# Side-chain substitutions in a nanobody directed at a bacterial lipoyl-binding domain-containing protein

Target, a bacterial lipoyl-binding domain-containing protein: MSLIEVRVTFQTFEAEKAEAKFKVLKILVSAGQHVRKDEALFEIETEKATFDFESPADGAVKEIFLKEDPEQEHPHGTTFCTIEVSP

Starting nanobody (both chains numbered sequentially): QVQLQESGGGLVQAGGSLRLSCAASGTISKVYVMGWYRQAPGKERELVAGINIYLIAEYADSVKSRFTISRDNAKNTVYLQMNSLKPEDTAVYYCAARLASDLKTIYWGQGTQVTVSS

This is the structural model for those sequences.
Amino acid sequence: MSLIEVRVTFQTFEAEKAEAKFKVLKILVSAGQHVRKDEALFEIETEKATFDFESPADGAVKEIFLKEDPEQEHPHGTTFCTIEVSP
Amino acid sequence: QVQLQESGGGLVQAGGSLRLSCAASGTISKVYVMGWYRQAPGKERELVAGINIYLIAEYADSVKSRFTISRDNAKNTVYLQMNSLKPEDTAVYYCAARLASDLKTIYWGQGTQVTVSS
Repeated sequence: MSLIEVRVTFQTFEAEKAEAKFKVLKILVSAGQHVRKDEALFEIETEKATFDFESPADGAVKEIFLKEDPEQEHPHGTTFCTIEVSP
Repeated sequence: QVQLQESGGGLVQAGGSLRLSCAASGTISKVYVMGWYRQAPGKERELVAGINIYLIAEYADSVKSRFTISRDNAKNTVYLQMNSLKPEDTAVYYCAARLASDLKTIYWGQGTQVTVSS
């Protein structure tokens, strides 16, 4: 078993967008919930639009670090949650 | 694994406009970054513009005020609106993509010729 961090990153081809920020609009999962790869975990808002941010892996959500708050901005790289992945 | 189909290239007079499109297919993985590189004869392939699934874009300095990249996530399609075209924009334009399954690999289209005459 391994624990991975679900970080919100805004990668492009040749630039890291470290100044990019996001807000958490909705949290769609709970601690202890099993999720599949590409399952929506939470809804984010960026400067341009609103999107579901999806799980990078199959596993169980262990800890959620962010709260729903449409006024709170978070920087690039902020960890949303951890997922326990079975090998 | 992923197939990239470009369209929209051609011949245009300086000052004119073209719109490029590229659709990605053949993958179940999310297409995280899409965009365009270009290569003129005798030159290295260079980034023109890229856009990620959160619609955050990057541009080469030489095109920043003239080109606009956009994407439709539902269609896995990226668009490049090219305005105020100059002869130095003449190149083969290659669609490029990164998949969520492997963020280190860039996949390439076949290329479409853009020719800007003076």

All structures and effects on binding were computed from predictions of the interface, and none was measured.

## Round 1: S101N

Ser101, in the binder's CDR3, only grazed target Lys37. With S101N, the binder was expected to bind about as tightly, and the starting design remained the parent. Asparagine made the same marginal contact, so exchanging these small polar residues apparently mattered little.

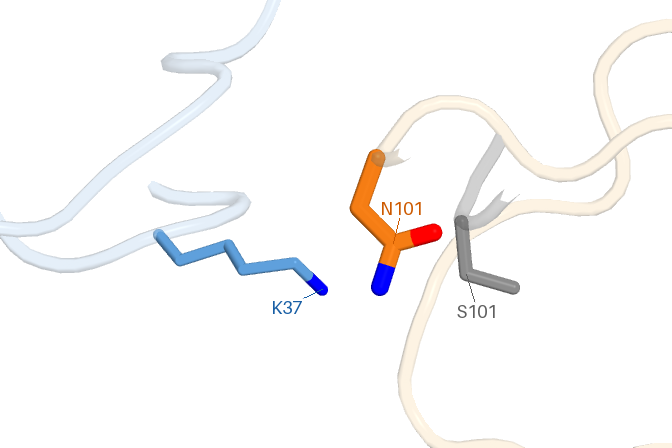
S101N beside target Lys37, with the old side chain gray, the new one orange and target residues blue. Each close-up shows one of several predicted models, with close polar atoms joined by dashes; the text counts only contacts that most of the models share.

## Round 2: G35I, I56W and I106M

In the parent, Gly35 (CDR1) brushed target Phe13, Ile56 (CDR2) packed against target Phe10 and Lys17, and Ile106 (CDR3) rested on Phe13. Modelled binding dropped with the three substitutions, which were discarded. The variant could not be placed reliably. Added bulk at 35 or 56 may have crowded the interface, but no single cause was isolated.

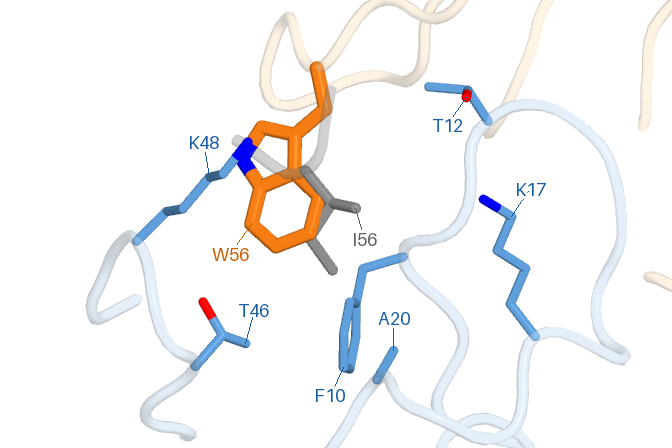
I56W among target Phe10, Lys17, Ala20 and Thr46.

## Round 3: M34A, N52L and I56V

Binder Met34 lay at the edge of target Phe13, Asn52 hydrogen-bonded to the backbone of target Gln11, and Ile56 contacted target Phe10 and Lys17. Together, the substitutions seemed to diminish predicted affinity and were rejected. No dependable pose emerged. Leucine cannot reproduce asparagine's hydrogen bond, while alanine and valine remove packing surface, so any could have contributed.

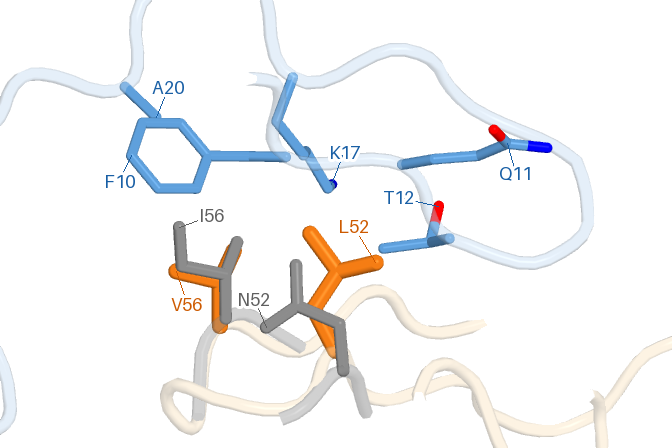
I56V and N52L, overlaid on the parent's pose, near target Phe10, Gln11 and Lys17.

## Round 4: I56M

Binder Ile56, which packed against target Phe10 and Lys17, was replaced alone. Predicted binding improved greatly, and I56M became the parent. Methionine kept both contacts and also reached target Ala20 and Thr46, probably because its longer, unbranched chain could extend further into this recess. Elsewhere, binder Tyr32 gained a hydrogen bond to the backbone of target Gln11, and the Ser101 backbone gained one to target Lys37.

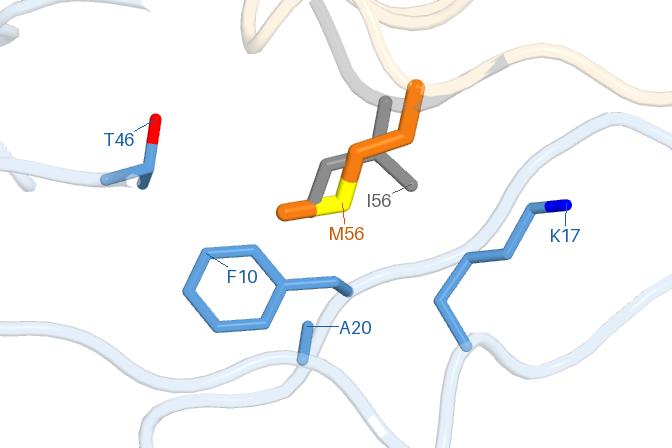
I56M with target Phe10, Lys17, Ala20 and Thr46.

## Round 5: L55D, A100G and S101I

The parent's Leu55 (CDR2) packed on target Lys48, Ala100 (CDR3) skimmed target Asp38, and Ser101 made its backbone bond to Lys37. With these substitutions, the binder was expected to bind far less tightly, and the parent was retained. Asp55 and Gly100 found no stable partners, while Ile101 only brushed target Phe53 and Pro56. Binder Glu58 gained packing on target Glu14, but binder Lys30 and Tyr32 lost their hold on target Glu54 and Gln11, respectively. These dispersed losses suggested a shifted pose.

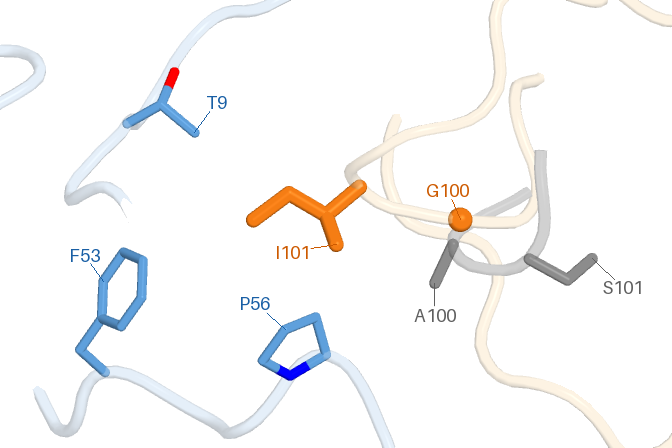
S101I and A100G, with the parent overlaid on the new pose, near target Thr9, Phe53 and Pro56.

## Round 6: G50N

Gly50, in the binder's CDR2, lightly touched target Thr12 and Phe13. Modelled binding held about steady with G50N, which was not adopted. Asparagine packed on Phe13 and hydrogen-bonded to its backbone, but binder Leu47 and Glu58 lost their contacts with that residue. Glu58 also packed against the like-charged target Glu14. The gains and losses plausibly cancelled.

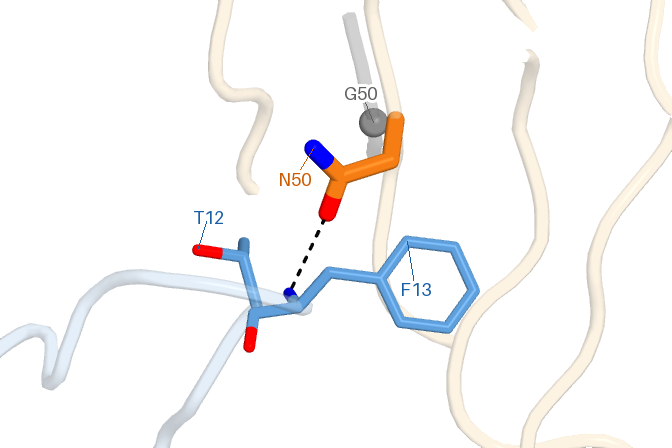
G50N beside target Thr12 and Phe13.

## Round 7: G35D, I53V and S101T

Binder Gly35 bordered target Phe13, Ile53 (CDR2) packed on target Phe51, and Ser101 bonded through its backbone to target Lys37. The combination appeared to diminish predicted affinity sharply and was dropped. Its position on the target was uncertain. A charged aspartate beside an aromatic ring was a plausible culprit, although it was not tested alone.

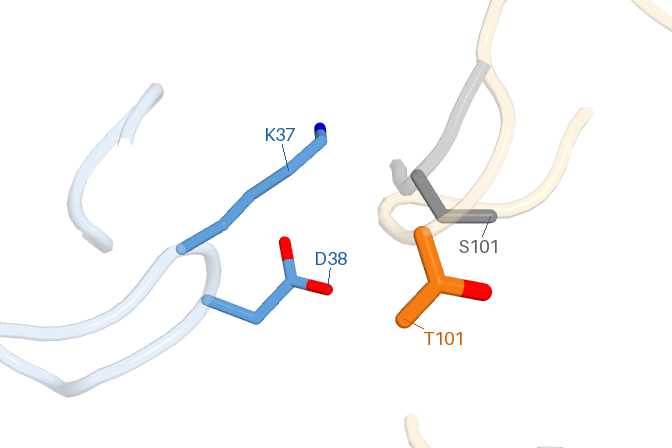
S101T, overlaid on the parent's pose, near target Lys37 and Asp38.

## Round 8: Y32Q, A57T and S101Y

The parent's Tyr32 (CDR1) packed on target Gln11 and bonded to its backbone, while Ala57 (CDR2) and Ser101 made backbone hydrogen bonds to target Lys17 and Lys37, respectively. The computed result was improved binding, and all three substitutions were carried forward. Gln32 had no lasting contact, and Thr57 preserved the Lys17 bond. Tyr101 hydrogen-bonded to the backbone of target Glu54 and packed on target Pro56, while binder Leu55 gained target Phe51. Aromatic rings pack well against proline, but credit could not be assigned to tyrosine alone.

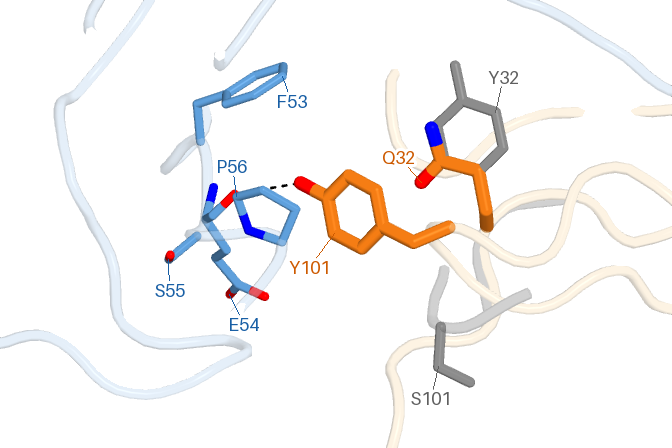
S101Y and Y32Q, with the parent overlaid on the new pose, near target Phe53, Glu54 and Pro56.

## Round 9: E58P

Glu58, in the binder's CDR2, packed on target Thr12 and Phe13 and hydrogen-bonded to Thr12 and to the backbone of Phe13, Glu14 and Ala15. With E58P, the binder was expected to bind much less tightly, so glutamate was kept. No credible complex was obtained. Proline lacks the carboxylate that gripped this target loop, and it may also have distorted the binder's backbone.

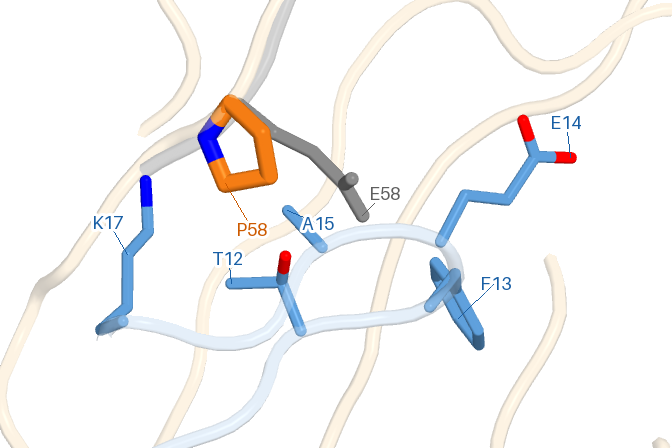
E58P, overlaid on the parent's pose, beside target Thr12, Phe13, Glu14 and Ala15.

## Round 10: I53A

In this parent, Ile53 made only glancing contact with target Phe51. Modelled binding was essentially unchanged by I53A, and the parent stood. Alanine touched Phe51 just as lightly, suggesting that the larger side chain had contributed little.

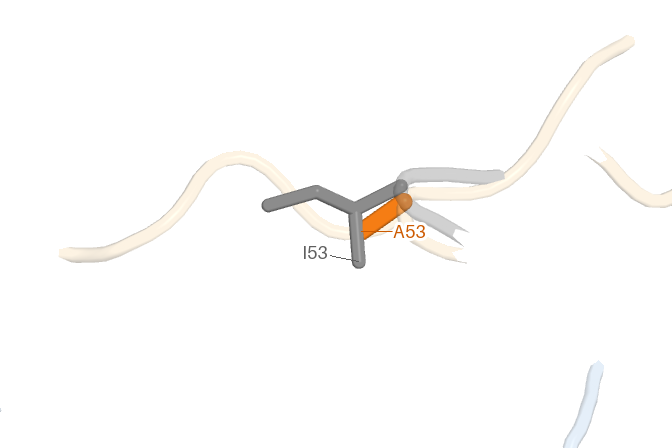
I53A, with no target residue close enough to be drawn.

## Round 11: M56I

Binder Met56 packed against target Phe10, Lys17, Ala20 and Thr46. Reverting it to isoleucine seemed to diminish predicted affinity greatly, and methionine was retained. Ile56 kept Phe10 and Lys17 but lost Ala20 and Thr46. This mirrored round 4 and supported the inference that reach, beyond hydrophobicity alone, mattered here.

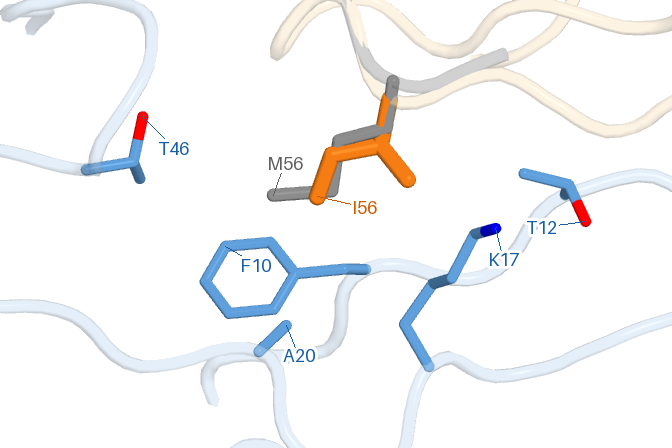
M56I among target Phe10, Lys17, Ala20 and Thr46.

## Round 12: Y54A

Tyr54, in the binder's CDR2, lay against a hydrophobic patch of target Phe10, Ile44, Phe51 and Phe53. Predicted binding improved with Y54A, which became the parent. Alanine kept Phe10 and Phe51, relinquished the other two and gained target Thr46. Binder Ile53 now packed on Phe51, and Leu55 moved from Phe51 to target Ala49. Removing the ring may have let CDR2 settle more snugly.

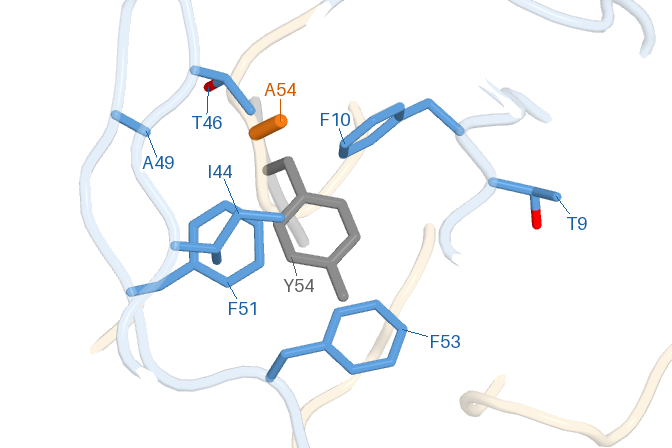
Y54A with target Phe10, Ile44, Thr46, Phe51 and Phe53.

## Round 13: A54L

Binder Ala54 nestled against target Phe10, Thr46 and Phe51. With A54L, the binder was expected to bind far less tightly, and alanine stayed. The variant had no trustworthy pose. Because the larger tyrosine had been accommodated, size alone was an insufficient explanation. Branched leucine may have fitted neither the space used by a flat ring nor the snug arrangement allowed by a methyl group.

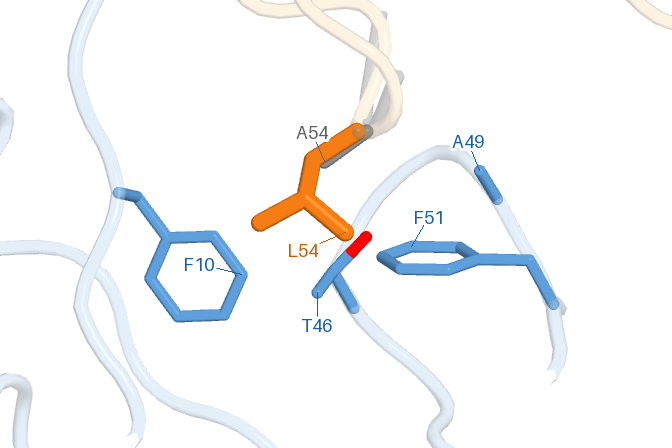
A54L, overlaid on the parent's pose, near target Phe10, Thr46 and Phe51.

## Round 14: V31P, A100S and L103G

Binder Val31 (CDR1) and Ala100 had no persistent target contacts, and Leu103 (CDR3) just reached target Gln11. Modelled binding stayed about level with these substitutions, and none was kept. Pro31 and Gly103 did not engage the target, while Ser100 grazed target Lys37 and Asp38. Binder Tyr101 lost its hydrogen bond to target Glu54, suggesting that this bond was dispensable.

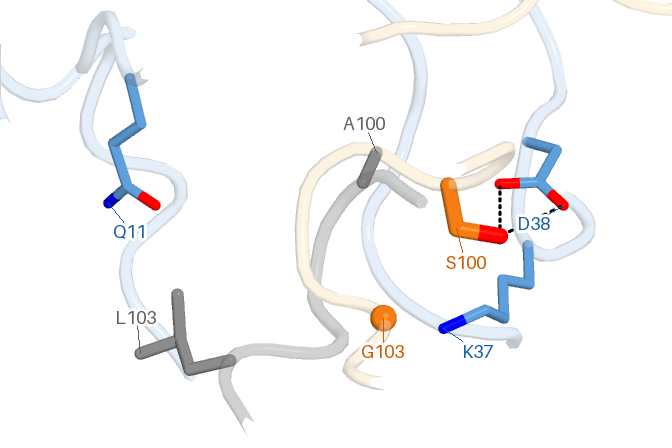
A100S and L103G near target Gln11, Lys37 and Asp38.

## Round 15: I28S

Ile28, in the binder's CDR1, had no steady partner on the target. I28S seemed to leave predicted affinity intact, and the parent was unchanged. Serine was equally unengaged, consistent with a position outside the interface.

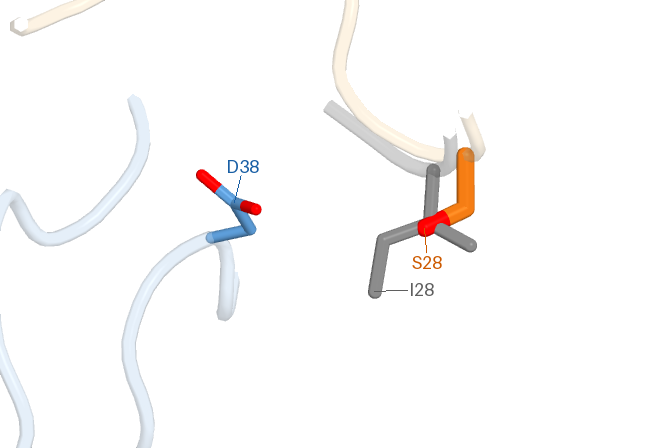
I28S with target Asp38.

## Round 16: I53V

Binder Ile53 packed on target Phe51. Predicted binding held roughly steady with I53V, which was not carried forward. Valine preserved the contact despite being one carbon smaller. This made it a less likely cause of the decline in round 7, although the parent then was different.

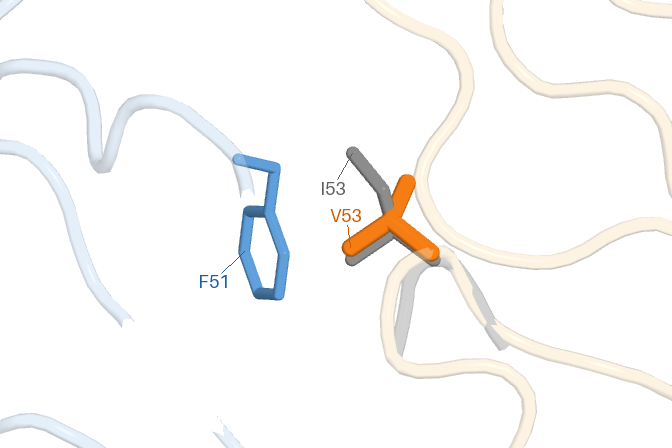
I53V against target Phe51.

## Round 17: S29N

Ser29, in the binder's CDR1, skirted target Asp38 and Glu54. With S29N, the binder was expected to bind about as tightly, and the parent was kept. Asparagine packed on Asp38, but this peripheral polar contact apparently added little.

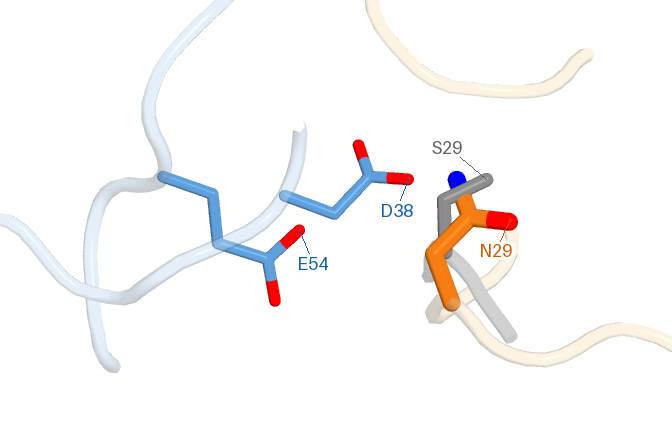
S29N near target Asp38 and Glu54.

## The final design and the target's preferences

The best design was that of round 12, carrying Y32Q, Y54A, I56M, A57T and S101Y. Its interface was confidently modelled, and its predicted binding far exceeded that of the starting nanobody.

Final sequence: QVQLQESGGGLVQAGGSLRLSCAASGTISKVQVMGWYRQAPGKERELVAGINIALMTEYADSVKSRFTISRDNAKNTVYLQMNSLKPEDTAVYYCAARLAYDLKTIYWGQGTQVTVSS

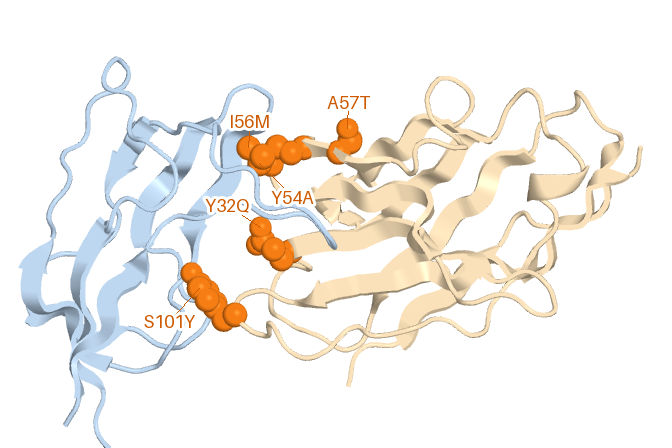
The final complex, with the target pale blue, the binder pale orange and side chains differing from the start as orange spheres.

The predictions favored a binder that enclosed the target loop from Phe10 to Lys17. Binder Val33, Tyr37, Leu47, Ala96, Arg98 and Ile106 surrounded target Phe13, and Tyr37 also hydrogen-bonded to target Glu14. Binder Asn52 and Glu58 supplied side-chain hydrogen bonds to the loop, and Thr57 a backbone one. Of these positions, only 58 was tested alone, and it strongly favored glutamate over proline.

The clearest gains came in CDR2: a long, flexible methionine at 56 that reached target Ala20 and Thr46, and a small alanine at 54 against target Phe10, Thr46 and Phe51. Tyrosine at binder position 101, resting on target Pro56, was favored as part of a combination. Position 53 tolerated smaller aliphatic residues, and the substitutions at 28, 29, 31 and 103 made little difference.

The predictions argued against isoleucine at binder position 56, leucine at 54 and proline at 58. More tentatively, since these were tested only in combinations, they disfavored bulk or charge at 35, leucine at 52, aspartate at 55, and tryptophan or valine at 56.